How does a small helical protein grip a surface where exposed aromatic and aliphatic side chains lie among glutamates and lysines? Covering hydrocarbon is generally favorable, but stripping water from a charge costs energy unless a partner replaces it. This site on riboflavin kinase from Bacteroidota poses both problems.

The target sequence is: MALANQYLGYNYFFTATVIEGKKLGRTIGYPTANLKISEDYKLIPKQGVYVVKSVIDKKVVFGMMNIGTNPTVNGQGLSIEVHFFDFDGDLYGQELVVSILHHLRDEQKFASLDILKQQLANDRLDSLSFIAE

Our starting minibinder, 88 residues long, is: SAEFNRRQISSLARQFSKRDPAAHALMIRYVERLVAGEEIDDEELDRDMDREGLSEQDQQFIRSALDMAKEMPREDLEELLRRLREYQ

Here is the predicted structure of the unmutated complex.
Amino acid sequence: MALANQYLGYNYFFTATVIEGKKLGRTIGYPTANLKISEDYKLIPKQGVYVVKSVIDKKVVFGMMNIGTNPTVNGQGLSIEVHFFDFDGDLYGQELVVSILHHLRDEQKFASLDILKQQLANDRLDSLSFIAE
Amino acid sequence: SAEFNRRQISSLARQFSKRDPAAHALMIRYVERLVAGEEIDDEELDRDMDREGLSEQDQQFIRSALDMAKEMPREDLEELLRRLREYQ
Repeated sequence: MALANQYLGYNYFFTATVIEGKKLGRTIGYPTANLKISEDYKLIPKQGVYVVKSVIDKKVVFGMMNIGTNPTVNGQGLSIEVHFFDFDGDLYGQELVVSILHHLRDEQKFASLDILKQQLANDRLDSLSFIAE
Repeated sequence: SAEFNRRQISSLARQFSKRDPAAHALMIRYVERLVAGEEIDDEELDRDMDREGLSEQDQQFIRSALDMAKEMPREDLEELLRRLREYQ
């Protein structure tokens, strides 16, 4: 497990288009971009939360990405959502190459929005700690 | 794994075949330089993309692709170049 996470850098990337997303992240302070994978879902890792990067507006932008199940597809589809750190622009319709850098944790269910918010705050801190190393 | 890397590389290269041919050619030129061990000068890249009249979306995609390609070992860069030329 730990060795696989150490090798997630350039070996795990995919191309995607930003599509319309859910509004829940915005209401809890973590707006997200929803991603549609350009070609083959086998190019992305298993469900979970990951540190990622892309280049947006000529700058490397880091973020945290959730790969989960799509509620509108009977357990067969994937939902890919990214919160990019310190970025507040509109990405709708843009095409990105997303590099997956590090696995933060497996997907979890949360008993309340407050607990979810706390986990997202911890995820952000863990992501920034990883990036600074 | 090597097979996943080759699929990722082929997928990336195929995306350029769907874009402005000038963007495809520029990507080939920059990957050739990466294979040769050169570093990418971001200001030179920006000037080259402007000179070709590339759309903002193509410029953004090239920047994202090259940022990832800079981390590739030479073997994978050579495969990327081969695929890019194949799809041109």

Every structure here, like every gain, loss or tie, is a computational estimate and not a measurement. Residues belong to the binder unless marked as the target's.

Can you tell me if serine 64 to glycine, in helix 4, compromises binding? It doesn't; predicted binding strengthens, and this mutant becomes the running best. Ser64 hydrogen-bonds to target Ser54 and rests against target Val97, whereas glycine only grazes target Val55 and Val97. Lost contacts don't explain a gain, though a smaller residue may let the helix settle more comfortably.

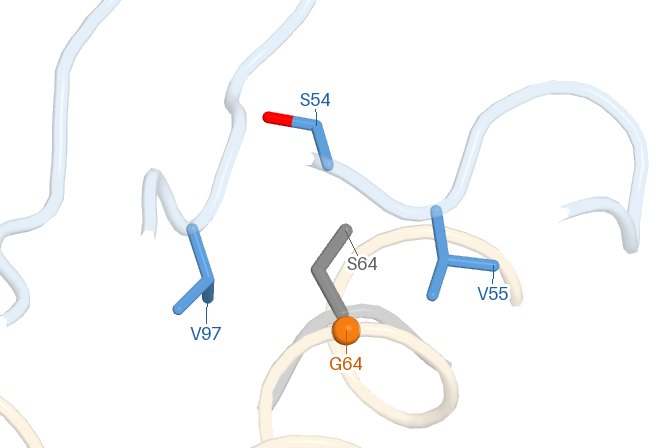
Serine 64 to glycine, with the old side chain gray, the new residue orange, and target Ser54, Val55 and Val97 blue. The close-ups each come from a single predicted structure, whose polar contacts are dashed; only those that persist from model to model count as bonds in the text.

Would leucine 12 to serine, in helix 1, disrupt binding? Yes, severely, by prediction. Both residues touch target Phe13, but small, polar serine probably covers the ring poorly. Gln8 and Met72 also lose that ring, and Arg14 loses its salt bridge to target Glu39.

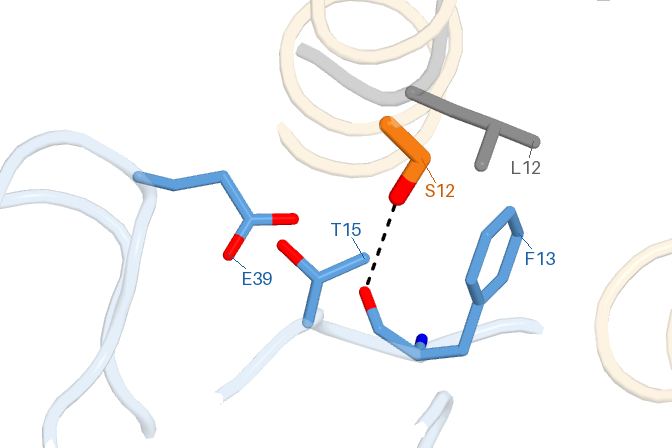
Leucine 12 to serine, near target Phe13, Thr15 and Glu39.

Should we consider leucine 12 to arginine, arginine 19 to histidine and alanine 65 to valine, together, a downgrade? Yes, a large predicted one. Arg12 reaches target Phe13 and Phe14 and pairs with target Glu39, which Arg14 relinquishes. Position 19 trades its salt bridge with target Glu95 for a hydrogen bond, while 65 still only brushes target Val97. No single substitution can be blamed.

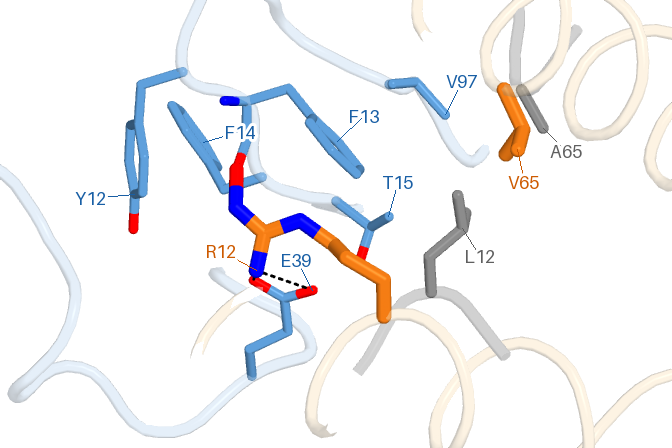
Leucine 12 to arginine and alanine 65 to valine, with target Phe13, Glu39 and Val97.

Before I order phenylalanine 61 to asparagine, in helix 4, does it hurt? Yes, modelled binding suffers greatly. The ring lies across target Thr15, Glu95 and Val97, while asparagine offers just a hydrogen bond to that glutamate, apparently a poor exchange for broad nonpolar cover.

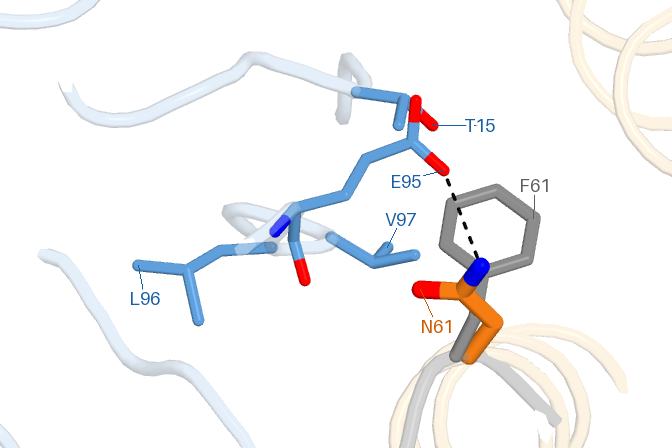
Phenylalanine 61 to asparagine, facing target Thr15, Glu95 and Val97.

Does combining arginine 19 to leucine, glutamine 57 to methionine and methionine 72 to phenylalanine compromise binding? Yes, heavily in the model, and the binder shifts. Loop positions 19 and 72 let go of target Glu95 and of target Tyr10 and Phe13, respectively. Position 57 exchanges a hydrogen bond to target Gly93 for packing around target Val97, evidently without making up the difference.

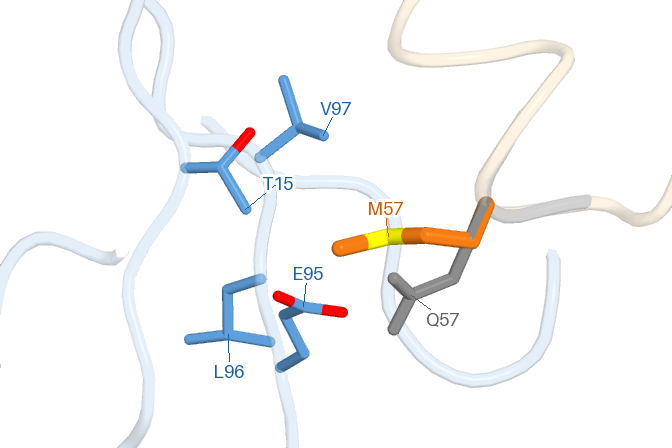
Glutamine 57 to methionine near target Thr15, Glu95 and Val97, with the old binder overlaid on the new pose.

Would phenylalanine 61 to glutamine disrupt binding? Yes, the computed loss is large. This mutant cannot be placed reliably, so we have no new contacts to read. Removing the ring from target Thr15, Glu95 and Val97 is again the likely cause.

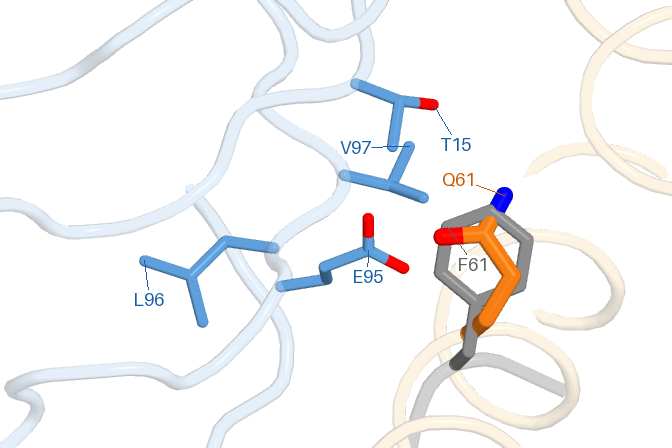
Phenylalanine 61 to glutamine, with target Thr15, Glu95 and Val97.

Is a mutant carrying glutamine 57 to phenylalanine, glutamate 71 to valine and aspartate 76 to alanine a downgrade? Yes, a steep one by prediction, with a different pose. Phe57 leaves target Gly93 for the patch Phe61 occupies in the running best. Val71 gives up target Lys53 and Asn11 for target Gln6, and Ala76 releases target Tyr10. Their effects cannot be separated.

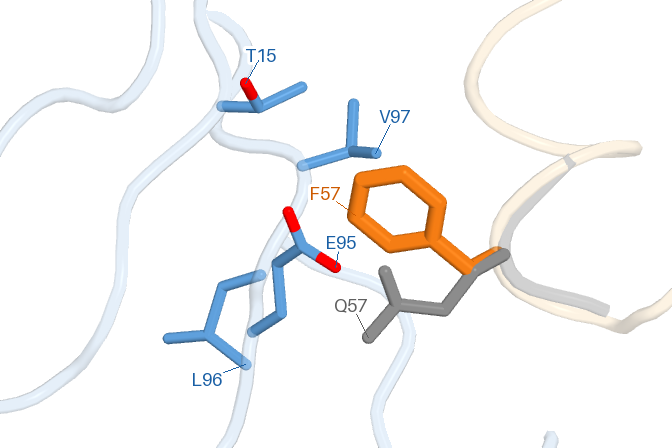
Glutamine 57 to phenylalanine near target Thr15, Glu95 and Val97, with the old binder overlaid on the new pose.

Before methionine 68 to phenylalanine goes on the order sheet, does it hurt? Yes, expected binding suffers. This helix 4 position keeps target Phe13 and adds target Tyr10, but Met72 loses both, suggesting that the rigid ring crowds out its neighbor.

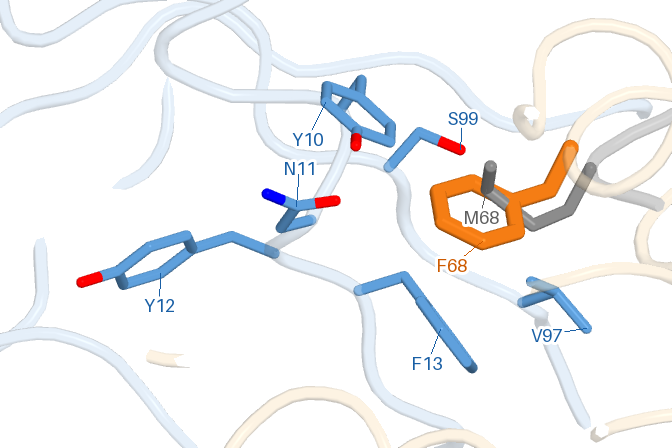
Methionine 68 to phenylalanine, beside target Tyr10 and Phe13.

Tell me, does phenylalanine 61 to threonine compromise binding? Yes, predicted binding falls, though less than with either amide. Threonine scarcely reaches target Glu95 and Val97, and new hydrogen bonds from Gln15, Gln57 and Gln60 seem unable to replace the ring's packing.

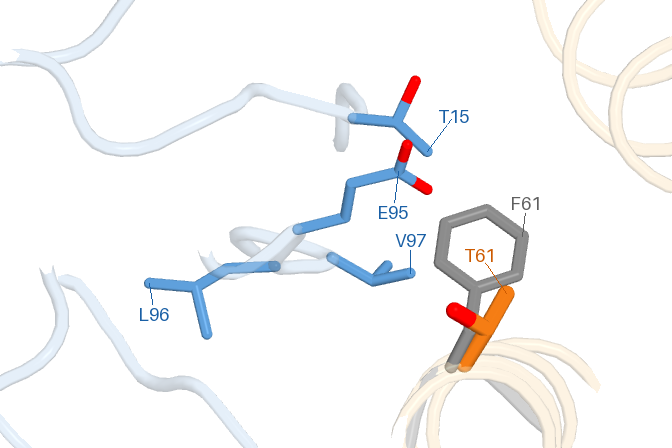
Phenylalanine 61 to threonine, opposite target Thr15, Glu95 and Val97.

Would glutamine 8 to methionine, in helix 1, disrupt binding? No, computed binding looks undisturbed, and we keep glutamine. Both lie against target Tyr12 and Phe13, so reach may matter more here than a polar tip.

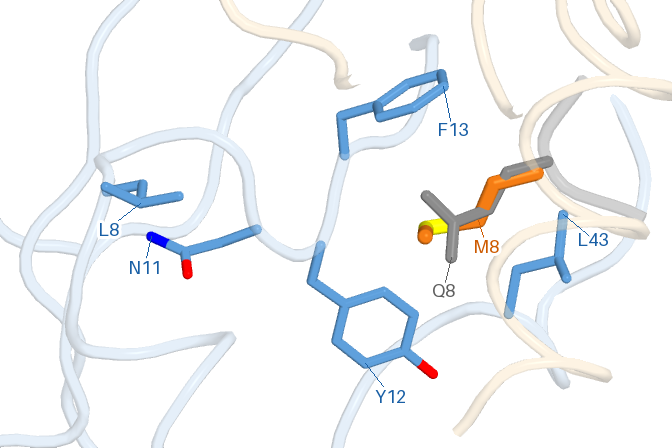
Glutamine 8 to methionine, near target Tyr12, Phe13 and Leu43.

Should glutamine 57 to asparagine, in helix 4, count as a downgrade? No, it is a predicted upgrade and the new running best. The hydrogen bond moves from the backbone of target Gly93 to that of target Glu95, against which Arg19 now also packs. The shorter amide may suit this strand's geometry better.

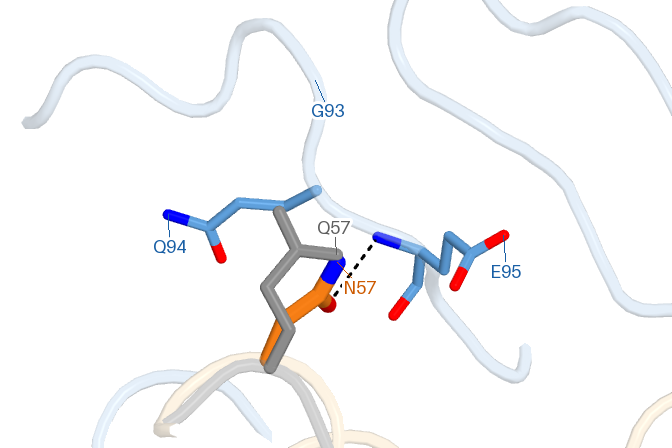
Glutamine 57 to asparagine, alongside target Gly93, Gln94 and Glu95.

Before I order aspartate 46 to glutamate, in helix 3, will binding suffer? No, it is essentially neutral in the model, and the running best stands. Either acid pairs with target Lys58, and glutamate's added packing brings no evident benefit.

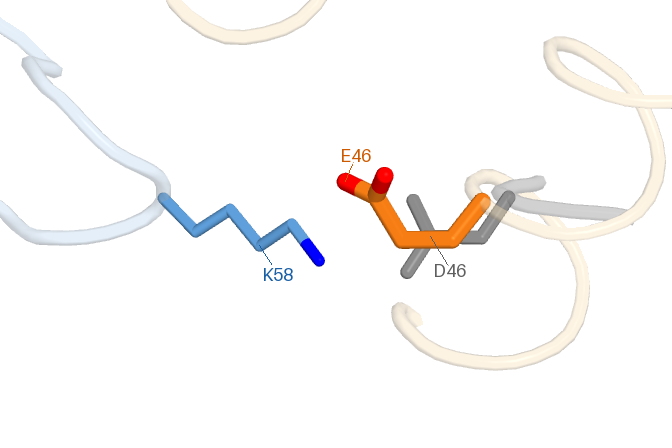
Aspartate 46 to glutamate, with target Lys58.

Does aspartate 46 to glutamate compromise binding when joined by alanine 65 to serine and methionine 68 to valine? It doesn't; predicted binding strengthens, and all three enter the running best. Glu46 again packs and pairs with target Lys58, position 65 still skims target Val97, and Val68 keeps target Phe13 while leaving target Tyr10. Elsewhere, Gln8 gains target Leu43. Glu46 alone is neutral, so the gain probably involves 65, 68 or the combination.

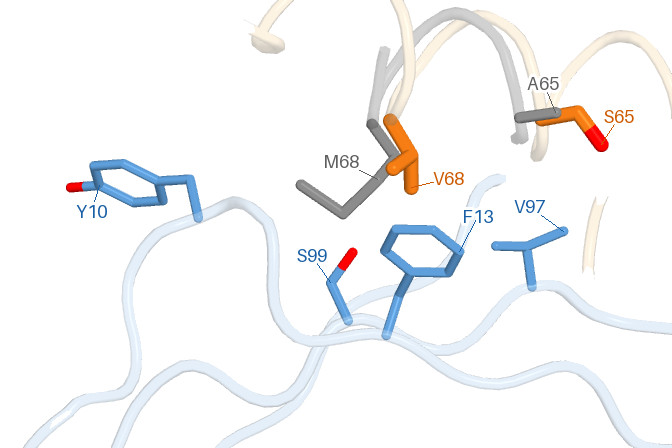
Methionine 68 to valine and alanine 65 to serine, near target Tyr10, Phe13 and Val97.

Would aspartate 67 to histidine, in helix 4, disrupt binding? No, modelled binding holds level, and aspartate stays. A hydrogen bond replaces the salt bridge to target Lys53 while contact with target Val55 persists, so the charge seems dispensable.

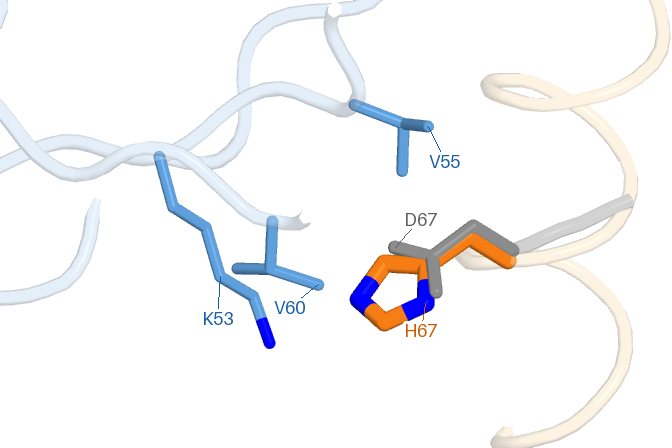
Aspartate 67 to histidine, beside target Lys53 and Val55.

Is asparagine 5 to arginine, in helix 1, a step down? No, it is predicted to be a lateral move, and is not kept. Asn5 has no lasting partner, whereas arginine touches target Leu8 and hydrogen-bonds to target Tyr10 and Asn11. The cost of immobilizing a long, hydrated side chain may cancel those gains.

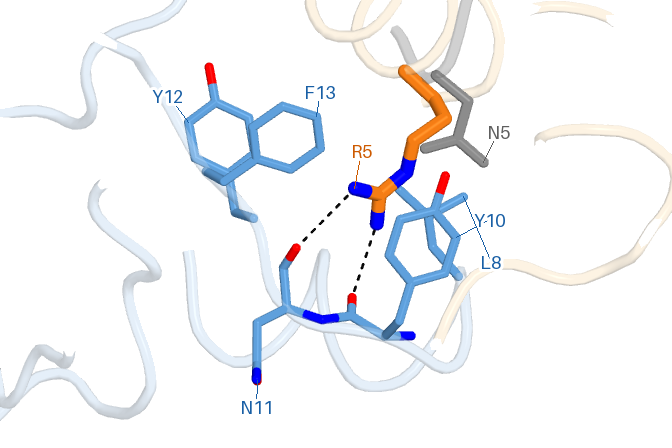
Asparagine 5 to arginine, near target Leu8, Tyr10 and Asn11.

Before I order leucine 12 to tyrosine, glutamate 46 to leucine and glycine 64 to leucine together, do they hurt? Yes, computed binding suffers badly, and the binder slides. Tyr12 keeps target Phe13 and adds backbone hydrogen bonds, Leu64 moves from the target valines onto that same ring, and Gln8 loses it. Leu46 abandons target Lys58. Added bulk may force the shift, but no substitution is isolated.

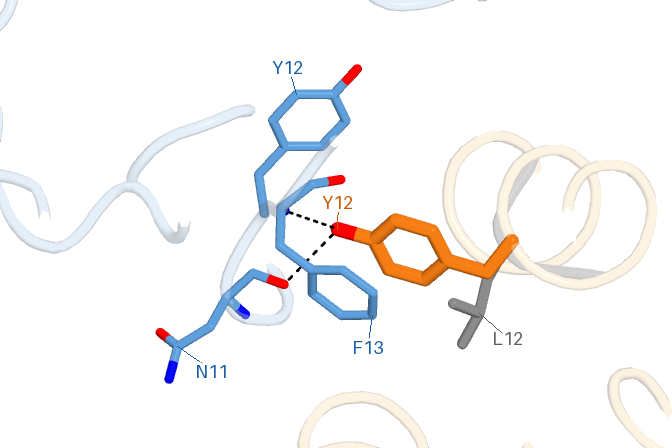
Leucine 12 to tyrosine near target Asn11, Tyr12 and Phe13, with the old binder overlaid on the new pose.

Can you tell me if methionine 72 to phenylalanine alone compromises binding? Yes, predicted binding weakens. This loop residue keeps target Phe13 and adds target Tyr10, while Gln8 loses target Leu43. The contacts offer no clear explanation.

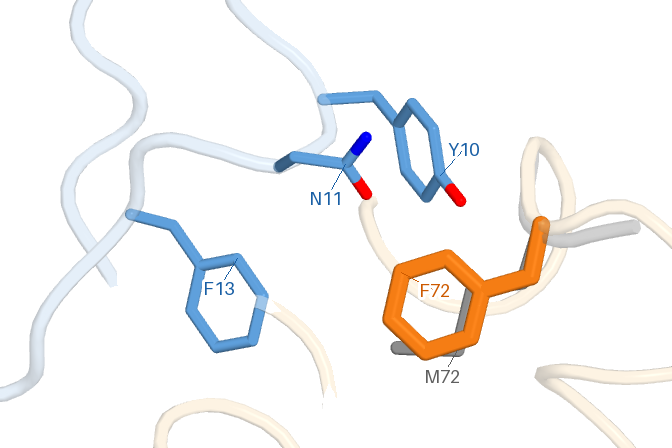
Methionine 72 to phenylalanine, with target Tyr10 and Phe13.

Would serine 11 to threonine, glutamate 46 to serine and arginine 63 to glutamate together disrupt binding? No, expected binding is about the same, and none is kept. Thr11 retains target Glu39 and adds target Ser38. Ser46 gives up the salt bridge to target Lys58, but Glu63 forms one where arginine sets a like charge, so the changes may offset each other.

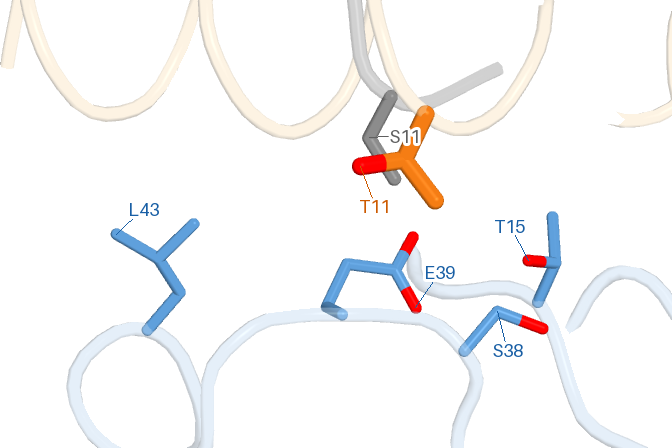
Serine 11 to threonine, beside target Ser38 and Glu39.

Should serine 11 to lysine, in helix 1, be considered a downgrade? Yes, a predicted downgrade. Like serine, lysine touches target Glu39, yet it forms no salt bridge. Gln15 loses its hydrogen bond to that glutamate, and Asn57 loses one to target Gly93, so lysine may unsettle existing partnerships.

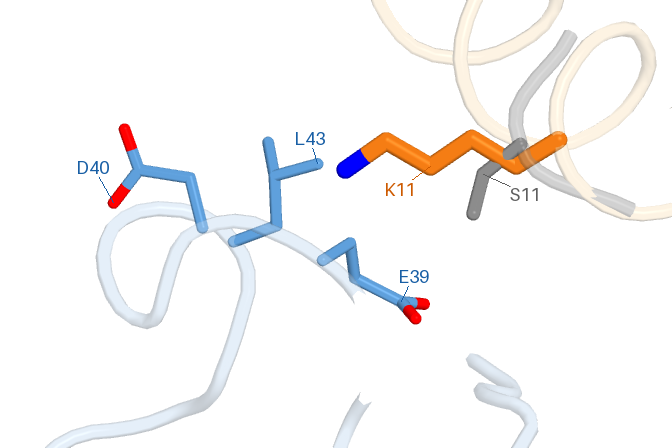
Serine 11 to lysine, near target Glu39, Asp40 and Leu43.

The overall best, predicted to bind far better than the start, carries aspartate 46 to glutamate, glutamine 57 to asparagine, serine 64 to glycine, alanine 65 to serine and methionine 68 to valine. Its interface is modelled with confidence.

Its sequence is: SAEFNRRQISSLARQFSKRDPAAHALMIRYVERLVAGEEIDDEELERDMDREGLSENDQQFIRGSLDVAKEMPREDLEELLRRLREYQ

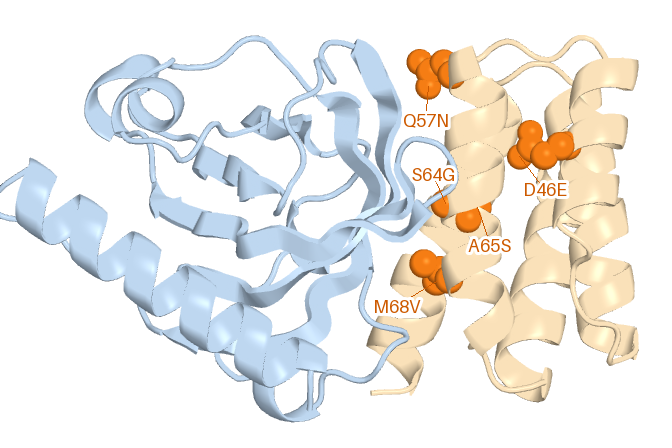
The final complex, with the target pale blue, the binder pale orange and the substituted side chains as orange spheres.

What, then, does this target want? The predictions favor a nonpolar center, with Phe61 spread over target Thr15, Glu95 and Val97, and with Leu12, Val68 and Met72 around target Phe13. They prefer glycine at 64 and a short amide at 57 that can hydrogen-bond to the target's backbone.

At the rim, the favored design pairs Arg14 and Arg19 with target Glu39 and Glu95, and offers acids to target Lys53 and Lys58. There is latitude here, since histidine serves at 67 and the acid at 46 can apparently move to 63. The predictions argue against polar replacements at 61, serine at 12, phenylalanine at 68 or 72, and lysine at 11, and they give no reason to prize extra contacts for their own sake.